The starting design was a nanobody modeled against the chemotaxis response regulator CheY from Chitinophaga. Residues are numbered sequentially along each chain, not by an antibody scheme.

Target: MIKSILLIDDDADEISILNEAVEMAGSDSTCDWAEGAEKAYGVLRITKPDLILLDYNMPGADGLMCLTEIKKKKELQHIPVIMYSTCINFDMQREAMIKGAFRCIQKPASVYDLVKELKYLFAEV

Starting design: QVQLQESGGGLVQAGGSLRLSCAASGRISNKLWIGWFRQAPGKEREFVATVYLKRGFTVYADFVKGRFTLSRDNAKNMVYLQMNSLKPEDTAVYYCGALRSSSRIRRPGSYDYWGQGTQVTVSS

This is the structural model for those sequences.
Amino acid sequence: MIKSILLIDDDADEISILNEAVEMAGSDSTCDWAEGAEKAYGVLRITKPDLILLDYNMPGADGLMCLTEIKKKKELQHIPVIMYSTCINFDMQREAMIKGAFRCIQKPASVYDLVKELKYLFAEV
Amino acid sequence: QVQLQESGGGLVQAGGSLRLSCAASGRISNKLWIGWFRQAPGKEREFVATVYLKRGFTVYADFVKGRFTLSRDNAKNMVYLQMNSLKPEDTAVYYCGALRSSSRIRRPGSYDYWGQGTQVTVSS
Repeated sequence: MIKSILLIDDDADEISILNEAVEMAGSDSTCDWAEGAEKAYGVLRITKPDLILLDYNMPGADGLMCLTEIKKKKELQHIPVIMYSTCINFDMQREAMIKGAFRCIQKPASVYDLVKELKYLFAEV
Repeated sequence: QVQLQESGGGLVQAGGSLRLSCAASGRISNKLWIGWFRQAPGKEREFVATVYLKRGFTVYADFVKGRFTLSRDNAKNMVYLQMNSLKPEDTAVYYCGALRSSSRIRRPGSYDYWGQGTQVTVSS
């Protein structure tokens, strides 16, 4: 059962979007937000989420680097990381899967589609 | 510093369709939500639908049930609400609002800018 989700994304409106979808999915999961990789490392030092949604393209450091750093840490490497971005091509998906991503998801354009993705993820993880 | 103007309201029979338009002007950024709300006499402003301009992400109220579709024209700074299968209970003044900050997107109090409204009347 997924109780906590960490969103790593430089856009503050993405947490508003995620919260809307989690609520509509009927889930009691809590969502935390980290504005980029450095903030995410800080959050991950003190909490262990059940699921991480990681934006592939962030200013300063890309999501692939962040994924790599998370998977290097013994205490974090078991947490499923979903690459979650507006643009994900085949090469990006391949690299993320090699680095240990659980799945790659293109950010849906509607709350209905995001709810469907979340329900699928909650059943799979 | 966002100005909004609604148009497209009118009188229509139950089962009919209308398309509302929201023209946005001023300081328009792609980190803006443009939403539709409605207000019947004696009632509070009620959420209908909203779109995040940066990536076209849409949210609809439950009562919409696929009857309304929100779309945008970035070149014209227009947001449209296509309303189909209209019911008498859809009768209201429809307002478009703009939200700059990432607060509760369904709450009218979160929206910083508003148009003057357009009347939609659905007769039985």

The binder's CDR2 lay against an acidic patch (target D11, D13 and E14) and the target's 107–111 segment. CDR3 followed the helix bearing target S16 and E20, while W33 of CDR1 met target D13 and I17. All structures were computed, and every binding outcome is a prediction from those models, not a measurement.

## Step 1: T58->Y

In CDR2, T58 made backbone-to-backbone hydrogen bonds with target A109 and V111. With tyrosine there, the design was predicted to bind more weakly than the start, which remained the current lead. No reliable pose emerged; the bulky ring may have disturbed the close backbone pairing.

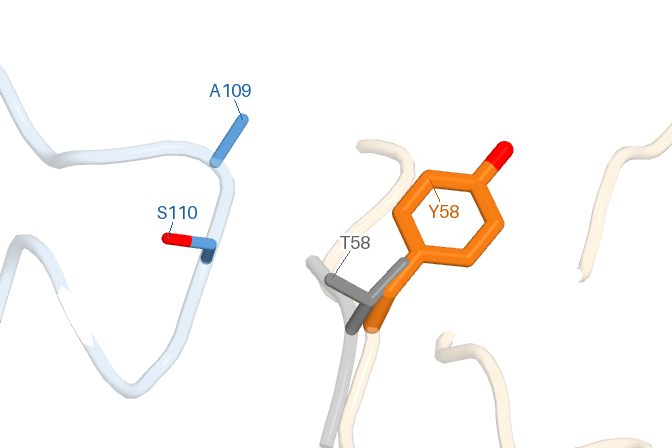
T58->Y near target A109 and S110, with the old side chain gray, the new one orange and target residues blue. Here and below, any dashes link polar atoms that lie close in one sampled model; the text goes by what most predictions agree on, which may be fewer bonds.

## Step 2: Y52->L

Y52, also in CDR2, hydrogen-bonded to target D11 and rested against D13. Leucine was expected to reduce affinity and left the pose uncertain. It cannot donate a side-chain hydrogen bond, a likely drawback beside these carboxylates.

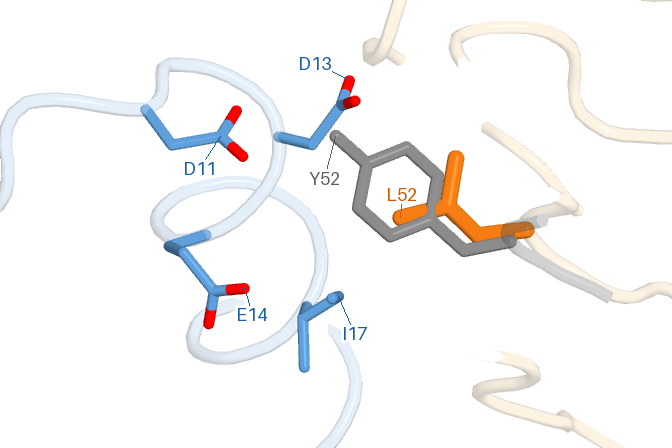
Y52->L with target D11, D13, E14 and I17.

## Step 3: Y52->S/I105->D

This step replaced Y52, the partner of target D11 and D13, along with CDR3's I105, which lay against target E20. The pair was predicted to weaken binding, and placement was unreliable. Serine may have been too short, or aspartate repelled by E20; the effects were not separated.

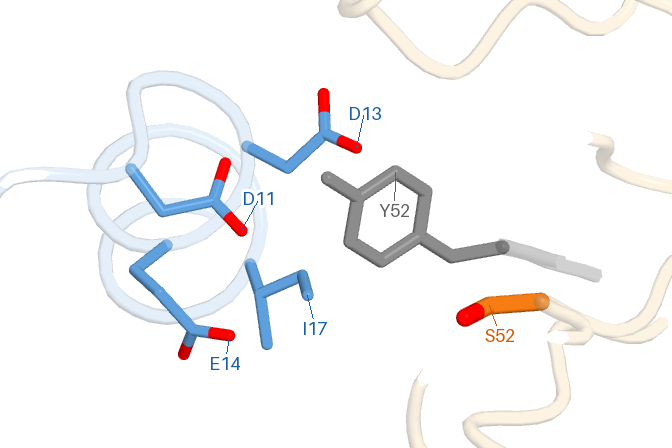
Y52->S with target D11, D13, E14 and I17.

## Step 4: R55->W/S103->N

R55 in CDR2 formed a salt bridge with target E14, leaned on K107 and hydrogen-bonded to the P108 backbone; S103 in CDR3 only grazed target S16. Weaker binding was predicted, with no dependable pose. Losing arginine's charge was a plausible cause, though neither replacement was tested alone.

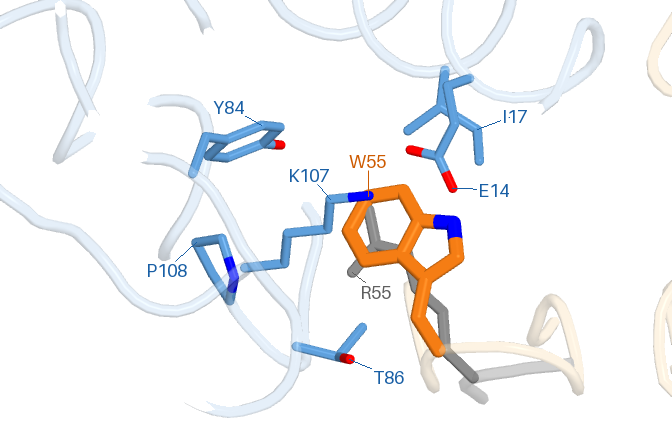
R55->W with target E14, K107 and P108.

## Step 5: Y52->K/S102->Y

Y52 met target D11 and D13, while S102 in CDR3 touched D13 and made a backbone hydrogen bond to S16. This variant was predicted to bind more tightly and became the current lead.

K52 formed salt bridges with target D11 and D13. Y102 lay along D13, S16, I17 and E20, hydrogen-bonding to E20 and, through its backbone, to D13. Binder K54 gained a salt bridge to target D10, while T58 and V59 lost contact with target V111. Charge pairing and broader coverage of the helix could both have contributed.

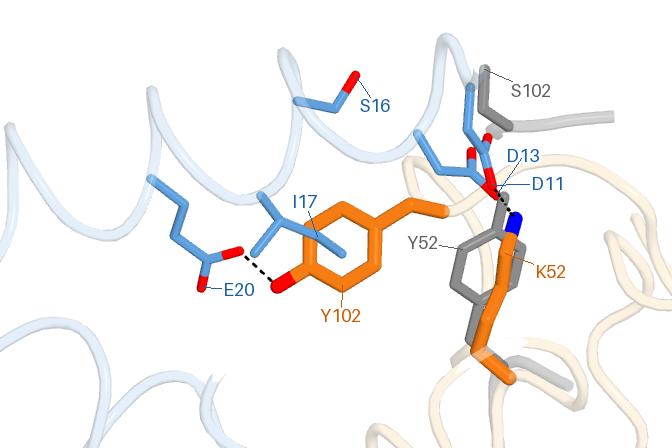
S102->Y/Y52->K with target D11, D13, S16, I17 and E20, the old binder overlaid on the new pose.

## Step 6: S103->E

S103 had no persistent contact with the target. Glutamate was expected to enhance affinity and was carried forward in the current lead. E103 hydrogen-bonded to and packed against target S16, and binder R55 picked up target T86. The longer side chain probably helped by reaching a neutral hydroxyl partner on this otherwise acidic helix.

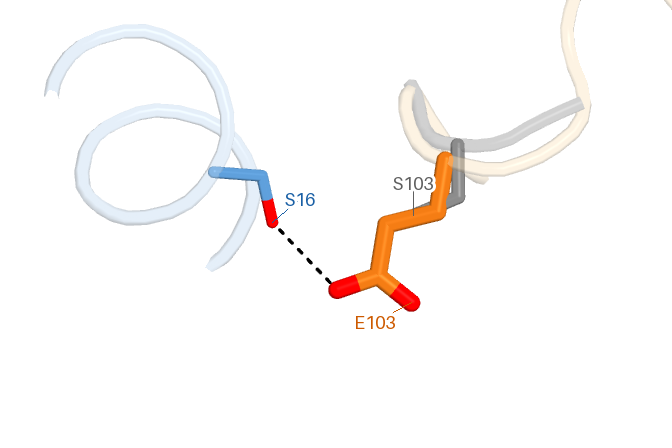
S103->E with target S16.

## Step 7: Y102->H

Y102 spanned the target helix from D13 to E20. Histidine was predicted to weaken binding sharply, and no clear pose was found. Its smaller ring probably could not both cover I17 and reach E20.

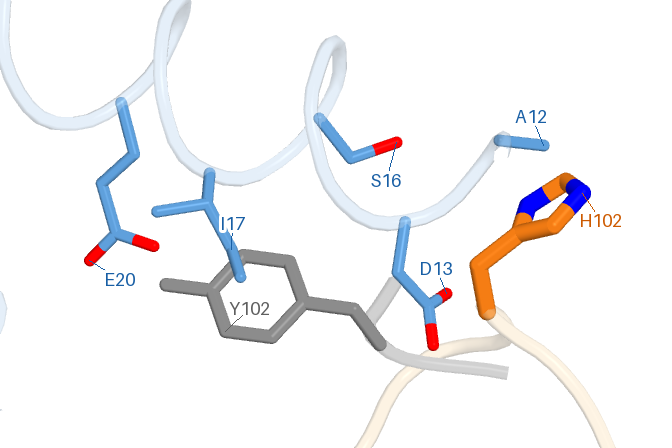
Y102->H with target D13, S16, I17 and E20, the variant overlaid on the earlier pose.

## Step 8: R100->E/Y102->A

R100 in CDR3 only brushed target D13, whereas Y102 lay along the helix. Together the replacements were expected to reduce affinity greatly, leaving the placement in doubt. Loss of the ring, a new negative charge near D13, or both might have been responsible.

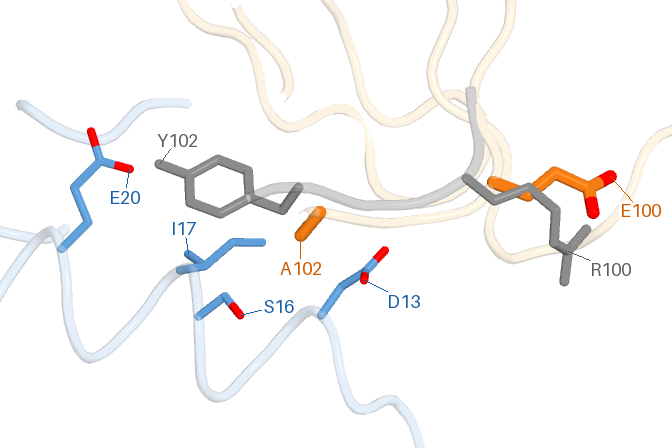
Y102->A/R100->E with target D13, S16, I17 and E20.

## Step 9: F57->M

F57 in CDR2 nestled against target I17, A109, S110 and V111. Methionine left predicted binding about the same and was not adopted. It touched the same residues, suggesting that this patch needed nonpolar bulk but not necessarily a ring.

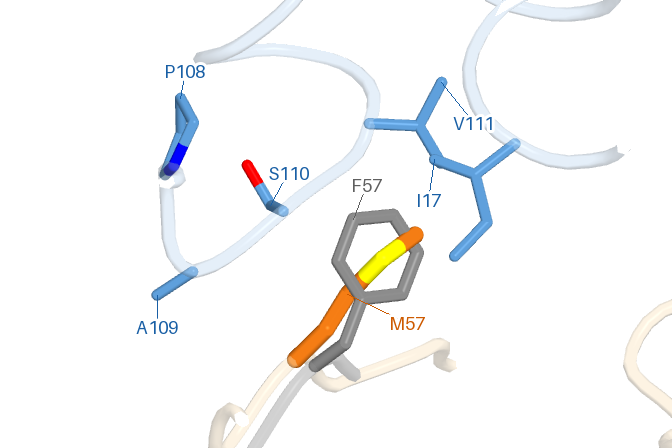
F57->M with target I17, A109, S110 and V111.

## Step 10: T58->G

In the current lead, T58 paired its backbone with that of target A109. Glycine made little difference to expected affinity, and threonine stayed. The hydrogen bond survived, consistent with a position that worked through its main chain and needed little side chain.

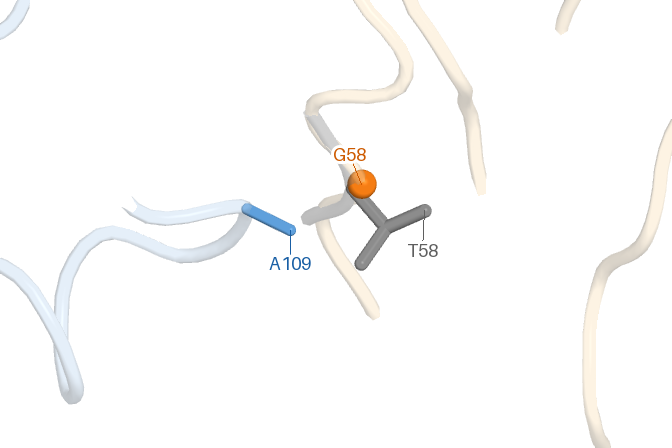
T58->G with target A109.

## Step 11: G56->Y/F57->Y

In CDR2, G56 skimmed target A109, and F57 covered I17 and A109 through V111. Predicted binding was essentially unchanged, so neither tyrosine was kept. Y56 packed against A109, Y57 retained the old contacts and added a hydrogen bond to the V111 backbone, and binder W33 gained contact with I17. Why these additions brought no benefit was unclear.

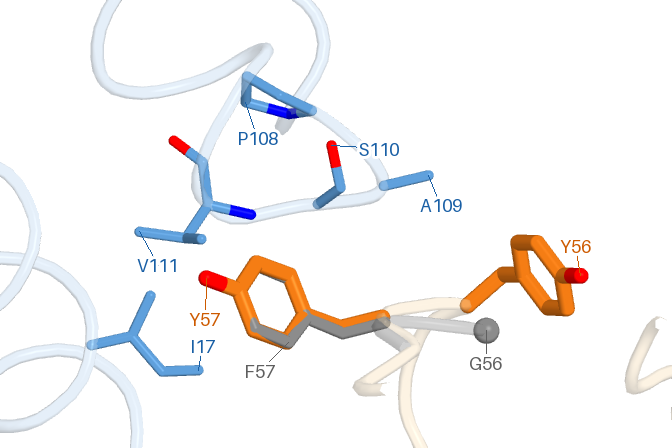
F57->Y/G56->Y with target I17, A109, S110 and V111.

## Step 12: K52->L/R100->Q

K52 bridged target D11 and D13, and R100 lay at the fringe of D13. The variant was predicted to bind far more weakly and could not be placed reliably. Both replacements removed positive charge beside the acidic patch, so the lost K52 salt bridges were a likely but unisolated cause.

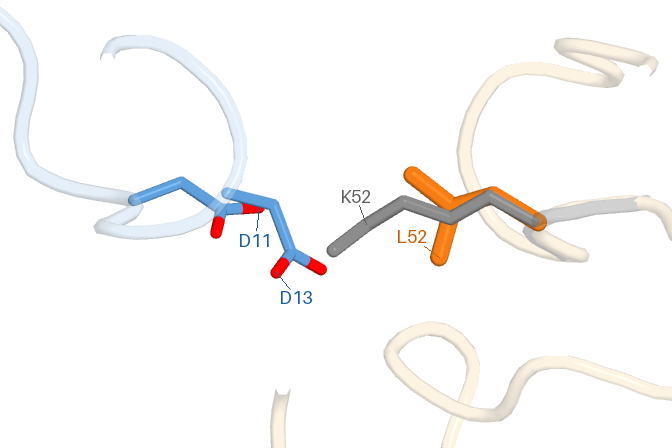
K52->L with target D11 and D13, the variant overlaid on the earlier pose.

## Step 13: K52->M/G56->D

Here K52, paired with target D11 and D13, was replaced alongside G56, which lightly touched target A109. A large drop in affinity was expected, and the pose was unresolved. Methionine approximates lysine's length without its charge, again pointing to the need for a polar tip, although D56 could also have interfered.

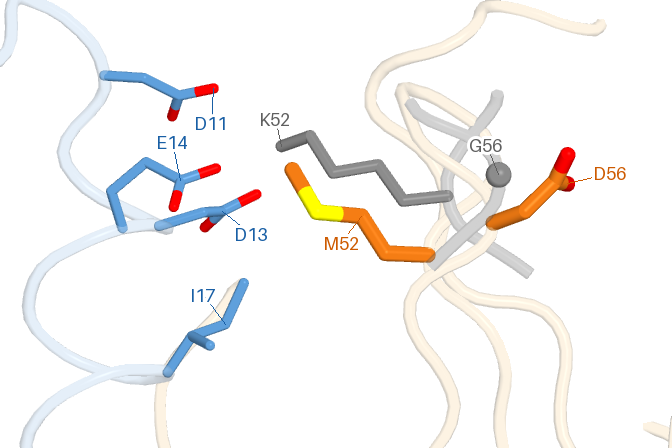
K52->M/G56->D with target D11, D13, E14 and I17.

## Step 14: Y102->A

Y102, which contacted target D13, S16, I17 and E20, was changed to alanine alone. This was predicted to weaken binding greatly, with no credible pose. Removing the ring and its hydroxyl thus sufficed for a loss like that in step 8, without R100->E.

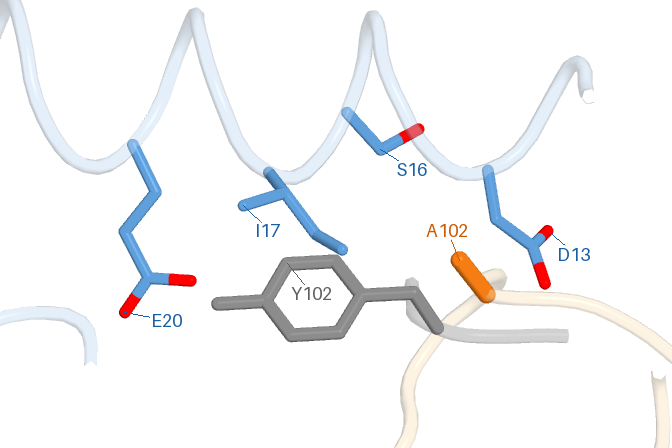
Y102->A with target D13, S16, I17 and E20.

## Step 15: R55->V/R100->L

R55 contacted target E14, T86, K107 and the P108 backbone, while R100 was marginal to D13. Much weaker binding was predicted, and the model settled on no firm placement. Like tryptophan earlier, valine could not preserve the E14 salt bridge, but a contribution from L100 could not be excluded.

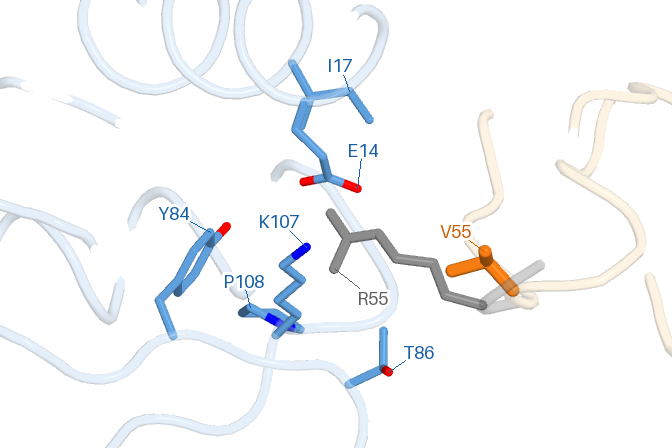
R55->V with target E14, T86, K107 and P108, the variant overlaid on the earlier pose.

## Step 16: Y102->S

This replacement exchanged Y102, stretched along target D13 to E20, for the original serine. It was expected to reduce affinity steeply and gave no trustworthy pose. Serine had been workable in the starting design, so the arrangement with K52 and E103 apparently depended on tyrosine.

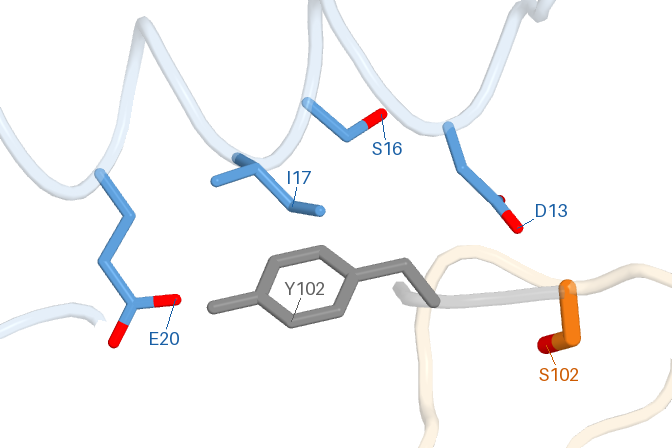
Y102->S with target D13, S16, I17 and E20, the variant overlaid on the earlier pose.

## Step 17: Y102->Q

Y102 combined packing on the target helix with a hydrogen bond to E20. With glutamine, the design was predicted to bind much more weakly, and its pose was uncertain. A flexible polar side chain apparently could not substitute for a broad ring tipped with a hydroxyl.

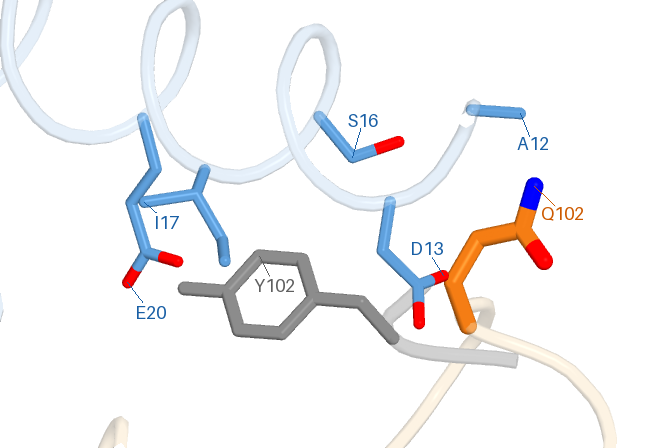
Y102->Q with target D13, S16, I17 and E20.

## Step 18: R106->K

R106 in CDR3 had initially formed a salt bridge with target E20 but now only grazed it. Lysine was predicted to strengthen binding and was retained. K106 made no lasting target contact. Binder W33 gained packing on target D13, while K52 and Y102 lost packing on D13 and E20, respectively, but kept their polar bonds. These shifts did not explain the gain.

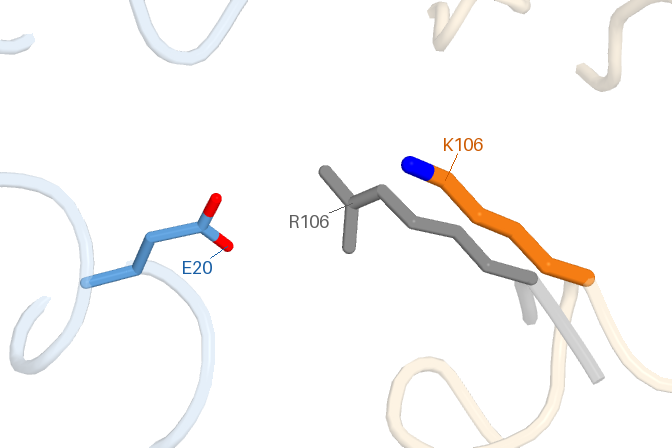
R106->K with target E20.

## What the predictions favored

The best design carried Y52->K/S102->Y/S103->E/R106->K. It was predicted to bind far more tightly than the start, with a confidently modeled interface.

Final design: QVQLQESGGGLVQAGGSLRLSCAASGRISNKLWIGWFRQAPGKEREFVATVKLKRGFTVYADFVKGRFTLSRDNAKNMVYLQMNSLKPEDTAVYYCGALRSYERIKRPGSYDYWGQGTQVTVSS

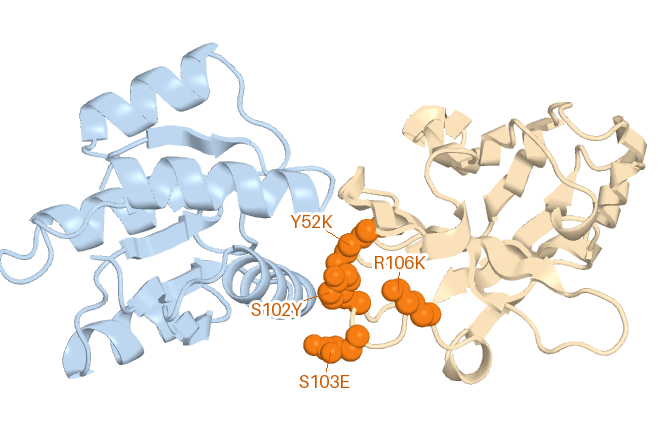
The final complex, with the target pale blue, the binder pale orange and side chains that differ from the start as orange spheres.

The predictions favored long, positively charged binder side chains facing the acidic patch: K52 for target D11 and D13, and R55 for E14, despite the nearby like charge of target K107. Binder K31 and W33 also met this patch but were never varied. Along the target helix, the models favored tyrosine at binder position 102 to cover D13 through I17 and reach E20, with E103 engaging S16. At the target's 109–111 segment, binder position 57 accepted phenylalanine, methionine or tyrosine, and position 58 supplied backbone pairing. Lysine was preferred to arginine at 106, for no evident reason.

The changes to avoid, by these predictions, were smaller side chains at 102, a bulky ring at 58 and nonpolar residues at 52 or 55, although the evidence at 55 came only from paired replacements.